# Reading an antibody interface on a cyanobacterial SH3b domain

The target, from an SH3b domain-containing protein of Cyanophyceae: MTLDKLRSAFLLSTFALAALASLGTPVFARGISTLKAADPNTRINVRTQPTIKSSAPQYGLPGDKVEVIKCVQDKDTKNSDLNWCEVKFVKSKAVGWIRSDFIIFADGGE

The starting antibody Fv: VH: EVQLVESGGNLVQPGGSLRLSCEVSGFTLSSYEMSWVRQAPGQGLEWLSIIYKGGDADYAESVKDRFTISRPDSKNTLYLQMNSLRAEDTGTYFCARGSESNGINFDVWGQGTTVTVSS VL: DIQMTQSPSSLSASVGDRVTITCQASQDIYFNLNWYQQKPGKAPKLLIYGADSLHTGVSSKFSGSGSGTHFTLTISSLQPEDIATYYCQQADRLPTSFGGGTKVEIK

The site spans strands bearing target N45, R47, Y59 and R99, and loops bearing R43, I52 to P57, and D76 to S80. At the start, heavy-chain E33, K53 and D58 form salt bridges with target R99, D101 and K53, respectively. The light chain meets target R43, R47 and the stretch from I52 to Y59.

All structures and binding outcomes here are computed, not measured. Numbering runs sequentially along each chain rather than by an antibody scheme. Each trial mutates the reference, meaning the best design so far, which stays unchanged unless a variant beats it.

## Trial 1

What do heavy-chain Y52F and light-chain Y30G do together?

Result: The pair is predicted to impair binding. In CDR-H2, F52 still rests on target I52 but trades T77 for D76. In CDR-L1, glycine gives up the ring that covered target P57, and neighbouring F31 also leaves that proline. The lost packing may matter, though the missing hydroxyl could too.

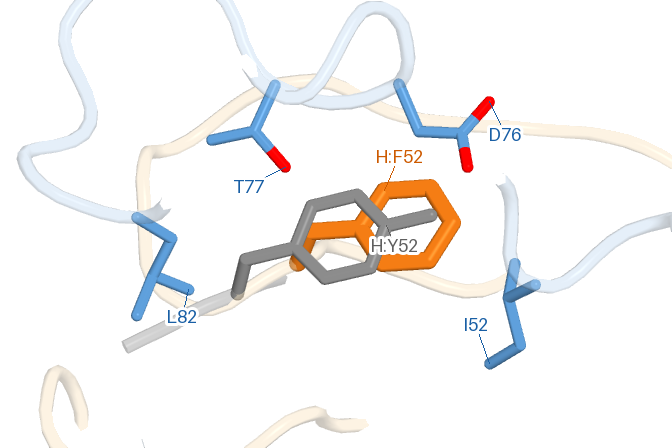
Heavy-chain Y52F near target I52, D76 and T77, with the old side chain gray, the new one orange and target residues blue. Throughout, dashed lines are the polar contacts of just the one model drawn; the description keeps to bonds found in a majority of the models.

## Trial 2

How does light-chain Y30F/N32E fare?

Result: It is predicted to be severely damaging, and no reliable pose emerges. N32 had hydrogen-bonded to the backbone of target A56. Glutamate is longer and cannot donate a hydrogen bond, a plausible problem, but its effect is not separated from that of Y30F.

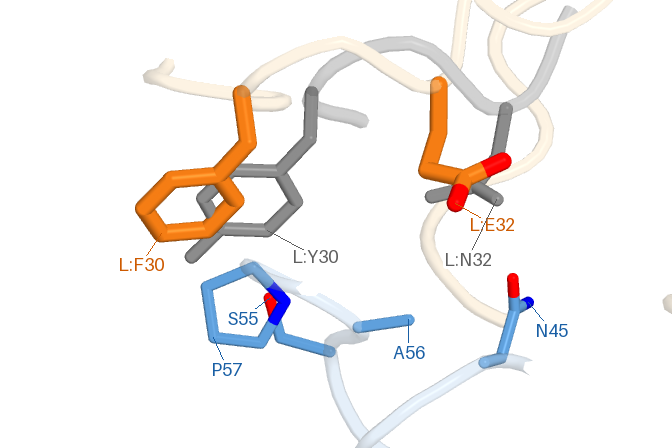
Light-chain Y30F/N32E with target N45, S55, A56 and P57.

## Trial 3

What follows from light-chain Y30T/G50Y?

Result: Binding is predicted to suffer. T30 still touches target P57. In CDR-L2, the backbone bond from G50 to target R43 gives way to a tyrosine that lies against R43 and bonds to its backbone. These contacts do not readily explain the decline.

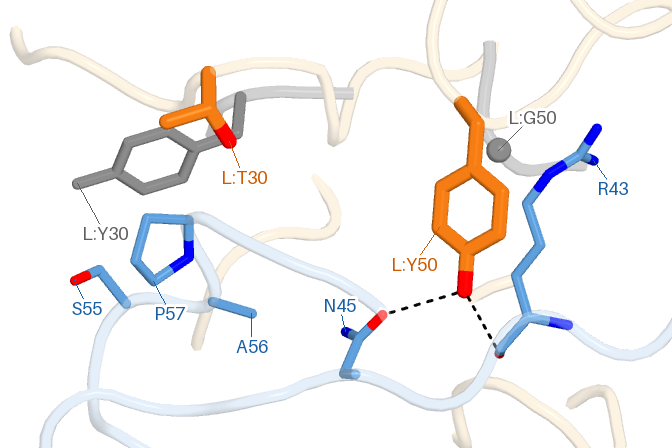
Light-chain Y30T/G50Y with target R43, N45 and P57.

## Trial 4

What about light-chain G50P alone?

Result: This mutation is predicted to improve binding, and the variant becomes the reference. P50 packs against target R43 in place of glycine's backbone hydrogen bond, while light-chain F31 leaves target P57. Proline may help by stiffening the loop and offering the arginine a compact nonpolar surface.

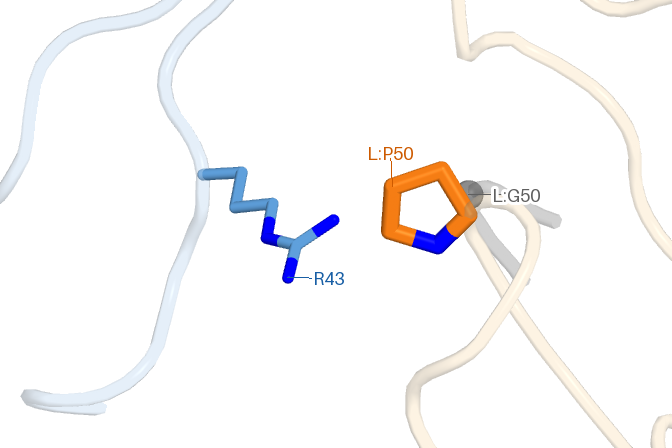
Light-chain G50P beside target R43.

## Trial 5

How does heavy-chain Y52V with light-chain N32S compare?

Result: The combination is predicted to be damaging. Valine loses the tyrosine's packing on target I52, D76 and T77, and serine loses the bond to the target A56 backbone. Both side chains may simply be too short to reach.

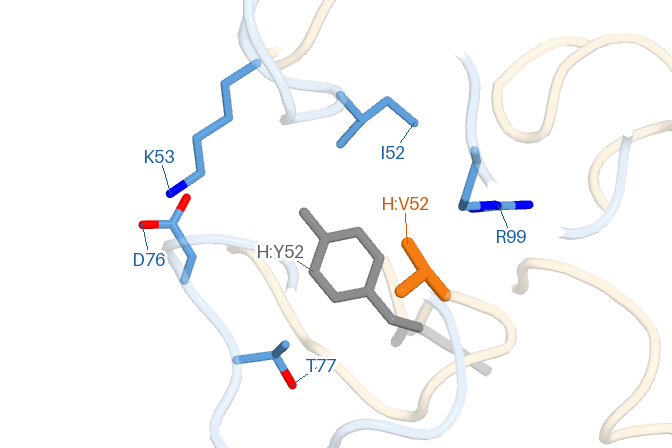
Heavy-chain Y52V near target I52, D76 and T77.

## Trial 6

What happens with light-chain N32I?

Result: The prediction is a large loss of binding, without a dependable pose. Isoleucine cannot reproduce the amide's hydrogen bond to target A56, and its branching close to the backbone may crowd this spot.

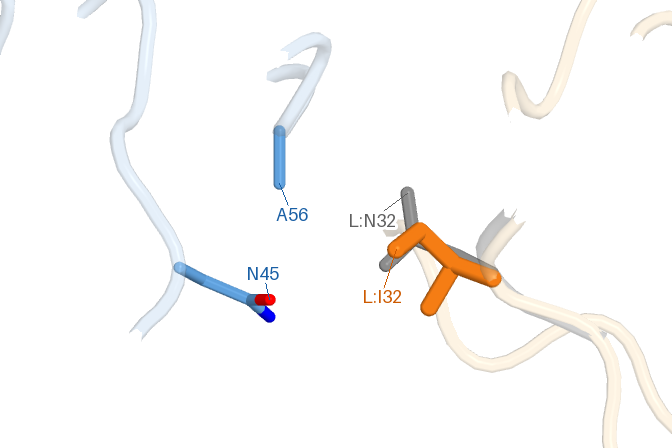
Light-chain N32I, laid onto the earlier design's pose, with target N45 and A56.

## Trial 7

What does heavy-chain G54S/N102E change?

Result: It is predicted to be advantageous, and both mutations enter the reference. The old residues only grazed the target. Now S54 in CDR-H2 rests on target T77 and S80, while E102 in CDR-H3 forms a salt bridge with target R47, hydrogen-bonds to N45 and touches F102. Heavy-chain E100 and S101 also gain hydrogen bonds. An acid reaching R47 is an attractive explanation, but neither mutation is tested alone.

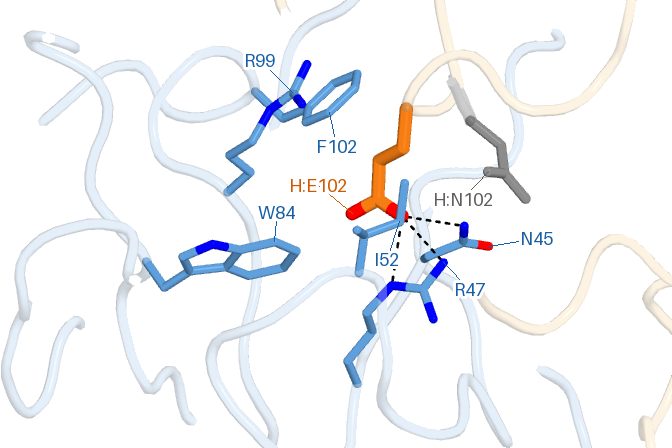
Heavy-chain N102E among target N45, R47, W84 and F102.

## Trial 8

What comes of heavy-chain E102D with light-chain D92Y?

Result: Together they are predicted to impair binding greatly, leaving no trustworthy pose. Aspartate keeps the charge but may fall short of target R47 and N45. In CDR-L3, a bulky ring replaces the acid that touched target S55 and bonded to the A56 backbone. Either could be responsible.

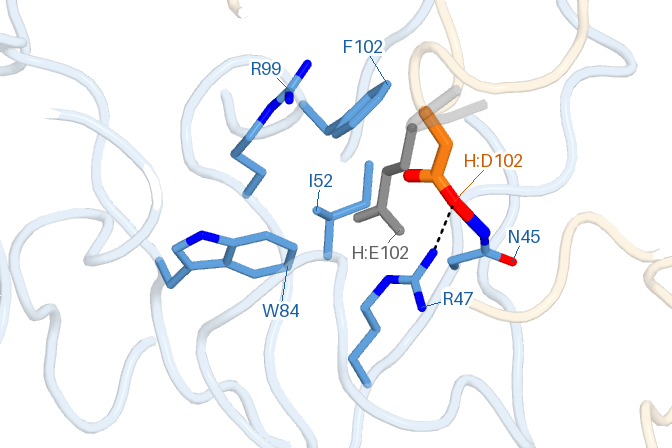
Heavy-chain E102D with target N45, R47 and F102.

## Trial 9

How does light-chain N32L behave?

Result: Leucine is predicted to impair binding. It touches target A56 but cannot hydrogen-bond to it, and heavy-chain E100 and S101 lose bonds to target D39, T42 and R43. Nonpolar contact appears a poor substitute for the amide.

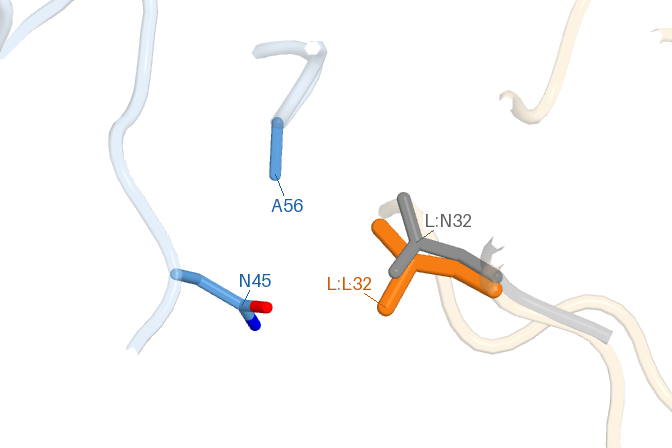
Light-chain N32L beside target N45 and A56.

## Trial 10

What is the effect of heavy-chain E100G with light-chain Y30R?

Result: A steep drop in binding is predicted. R30 keeps the contact with target P57 and adds a bond to its backbone. Glycine, however, gives up the packing and hydrogen bonds that E100 made across target A37, A38, D39 and T42. Removing that side chain may also loosen CDR-H3, although Y30R could share the blame.

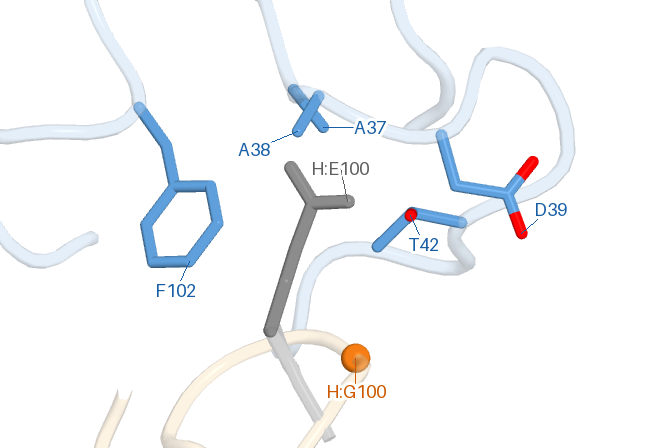
Heavy-chain E100G near target A37, A38, D39 and T42.

## Trial 11

What does light-chain L94D do?

Result: It is predicted to be highly damaging. This CDR-L3 position retains both its packing on target I52 and the bond between their backbones. The likely cost is chemical: a charged group, which prefers water, now lies against a hydrophobic side chain.

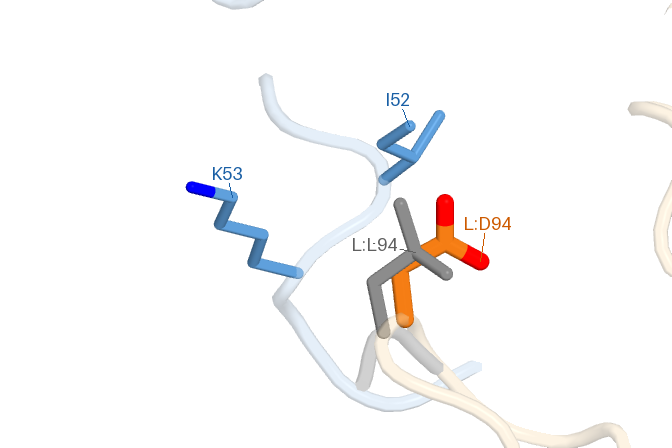
Light-chain L94D beside target I52 and K53.

## Trial 12

How does heavy-chain D58P/E100Q fare?

Result: The pair is predicted to impair binding. Proline removes a like-charge encounter with target D76, but also the salt bridge to target K53. Q100 leaves target A37 to D39, settling against T42 and bonding to the R43 backbone. The lost bridge, a strained CDR-H2 or the shifted CDR-H3 could each contribute.

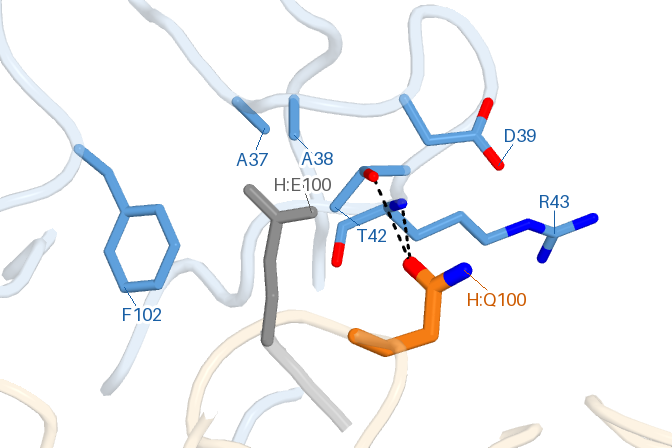
Heavy-chain E100Q near target A38, D39, T42 and R43.

## Trial 13

What happens with light-chain F31Y?

Result: It is predicted to be tolerated, with essentially unchanged binding, and is not carried forward. In the reference, F31 only brushes target R43. Tyrosine lies against target Q58 and Y59 and bonds to the Q58 backbone, so added contacts need not bring a gain.

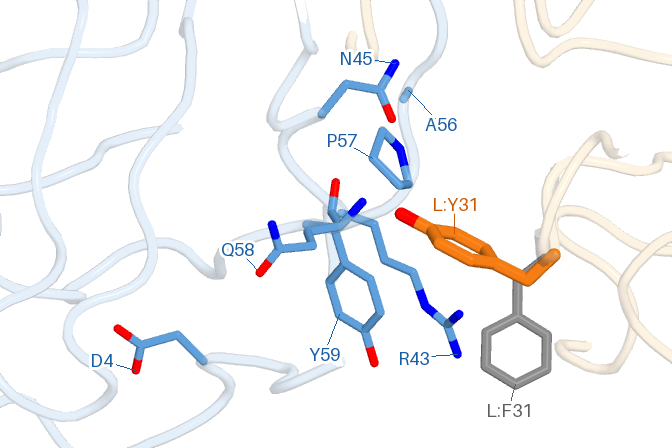
Light-chain F31Y with target R43, Q58 and Y59.

## Trial 14

What follows from heavy-chain Y52K with light-chain Y30F?

Result: Binding is predicted to be much weaker, and the antibody adopts a different pose. The lysine keeps none of the tyrosine's hold on target I52, D76 and T77, while F30 meets target K53 instead of P57. A flexible cation may be a poor replacement for the ring, but Y30F clouds that reading.

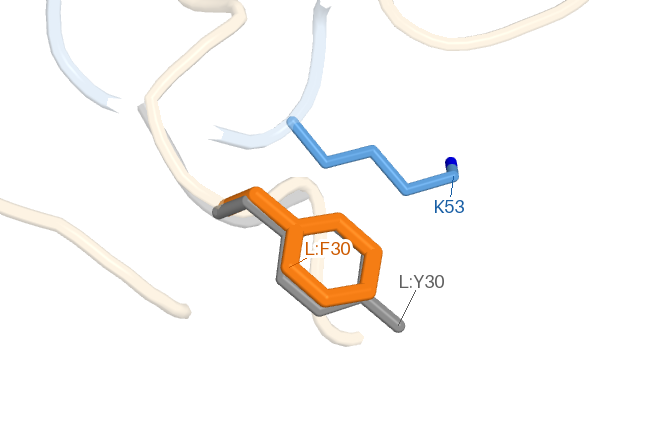
Light-chain Y30F near target K53, with the old binder laid onto the new pose.

## Trial 15

How does heavy-chain S101G with light-chain D92I compare?

Result: This is predicted to be very damaging. Glycine loses the serine's bond to the target R43 backbone. I92 still bonds to target R47 through its own backbone, but loses the contacts with S55 and A56. Both mutations remove polar anchors, and their costs cannot be separated.

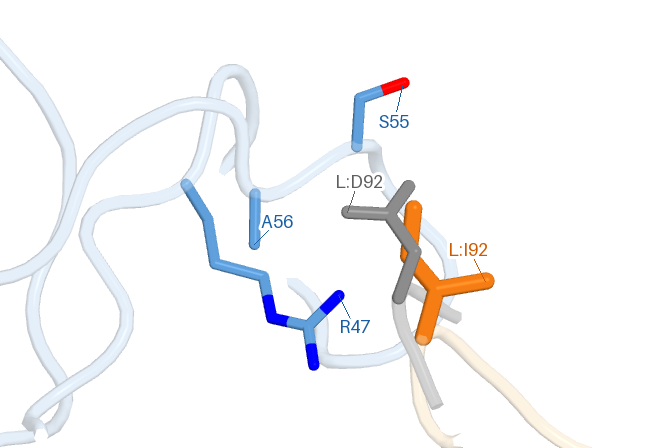
Light-chain D92I with target R47, S55 and A56.

## Trial 16

What about light-chain D92A alone?

Result: Alanine is predicted to impair binding sharply. The backbone bond to target R47 again survives while the S55 and A56 contacts vanish, and heavy-chain E100 loses bonds to target D39 and T42. This isolates the aspartate side chain as important, probably because it secures the target's loop.

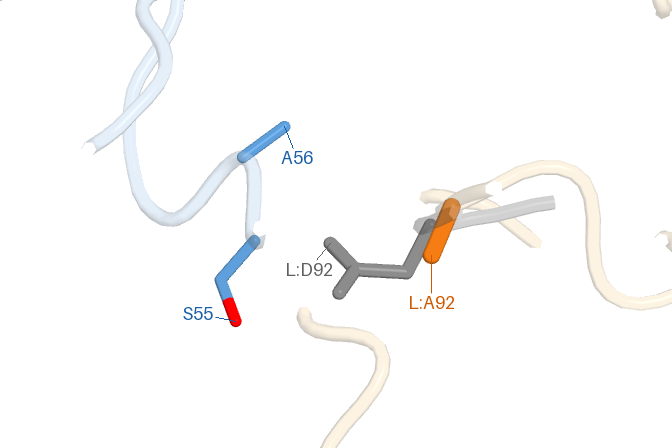
Light-chain D92A beside target S55 and A56.

## Trial 17

What do heavy-chain E100Y and light-chain Y49V do together?

Result: They are predicted to improve binding, and both join the reference. Y100 exchanges glutamate's hydrogen bonds for packing on target D39 and T42, and heavy-chain S101 shifts from target R43 to I44 and N45. A neutral ring may suit the surface near acidic D39. Framework position 49 makes no lasting target contact before or after, though an indirect contribution remains possible.

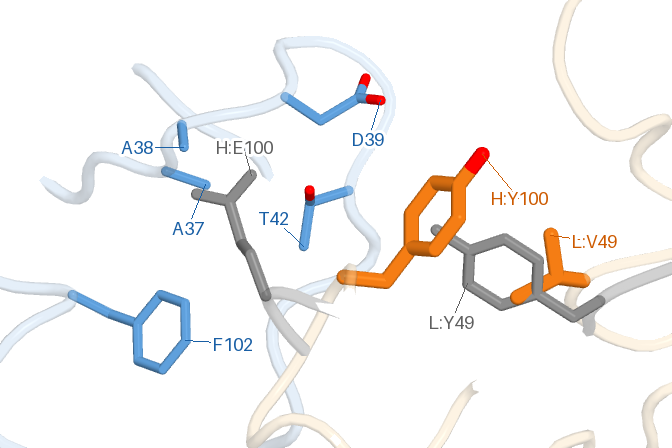
Heavy-chain E100Y and light-chain Y49V, with target A38, D39 and T42.

## Trial 18

What is the effect of light-chain R93P?

Result: It is predicted to be severely damaging, with no convincing pose. R93 had lain against target K53 and S54. Proline removes that long side chain and may distort CDR-L3, displacing its neighbours D92 and L94.

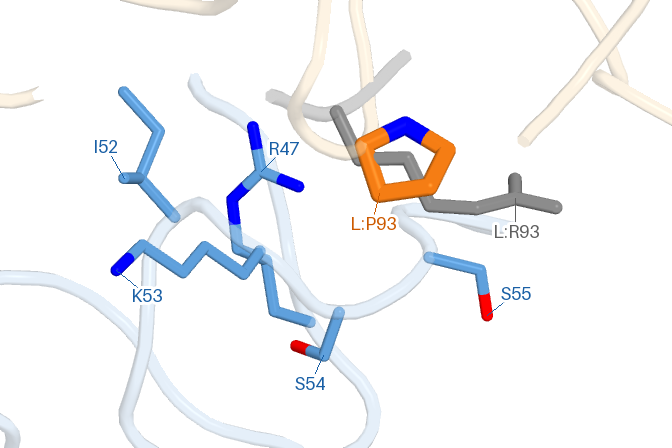
Light-chain R93P, laid onto the earlier design's pose, with target I52, K53, S54 and S55.

## The final design

The best design overall comes from trial 17: VH: EVQLVESGGNLVQPGGSLRLSCEVSGFTLSSYEMSWVRQAPGQGLEWLSIIYKSGDADYAESVKDRFTISRPDSKNTLYLQMNSLRAEDTGTYFCARGSYSEGINFDVWGQGTTVTVSS VL: DIQMTQSPSSLSASVGDRVTITCQASQDIYFNLNWYQQKPGKAPKLLIVPADSLHTGVSSKFSGSGSGTHFTLTISSLQPEDIATYYCQQADRLPTSFGGGTKVEIK

It carries heavy-chain G54S/E100Y/N102E and light-chain Y49V/G50P. It is predicted to bind far better than the start, with a confidently modelled interface.

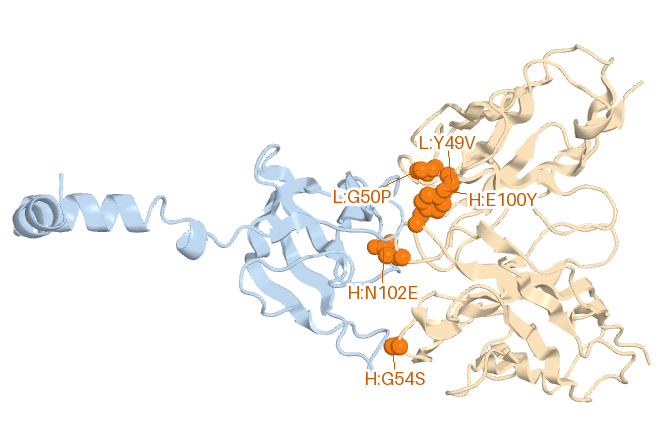
The final complex, with the target pale blue, the binder pale orange and side chains that differ from the start as orange spheres.

## What this target wants

The predictions favor a close fit to the target's I52 to P57 loop. Light-chain N32 and D92 supply short polar side chains that bond to the target A56 backbone, and light-chain L94 gives target I52 a hydrophobic partner. Light-chain R93 lies along the same loop, while proline at light-chain 50 suits target R43.

On the heavy chain, the favored design places glutamate at 102 against target R47 and N45, tyrosine at 100 over D39 and T42, and serine at 54 beside T77 and S80. It retains heavy-chain Y52 against target I52, light-chain Y30 on target P57, and the salt bridges from heavy-chain E33, K53 and D58 and light-chain D52. These choices are less certain, since they are changed only in pairs or not at all.

On the light chain, the predictions argue against nonpolar replacements at 32 or 92, an acid at 94 and proline at 93. They favor matching each side chain's chemistry and reach to its partner over simply adding contacts.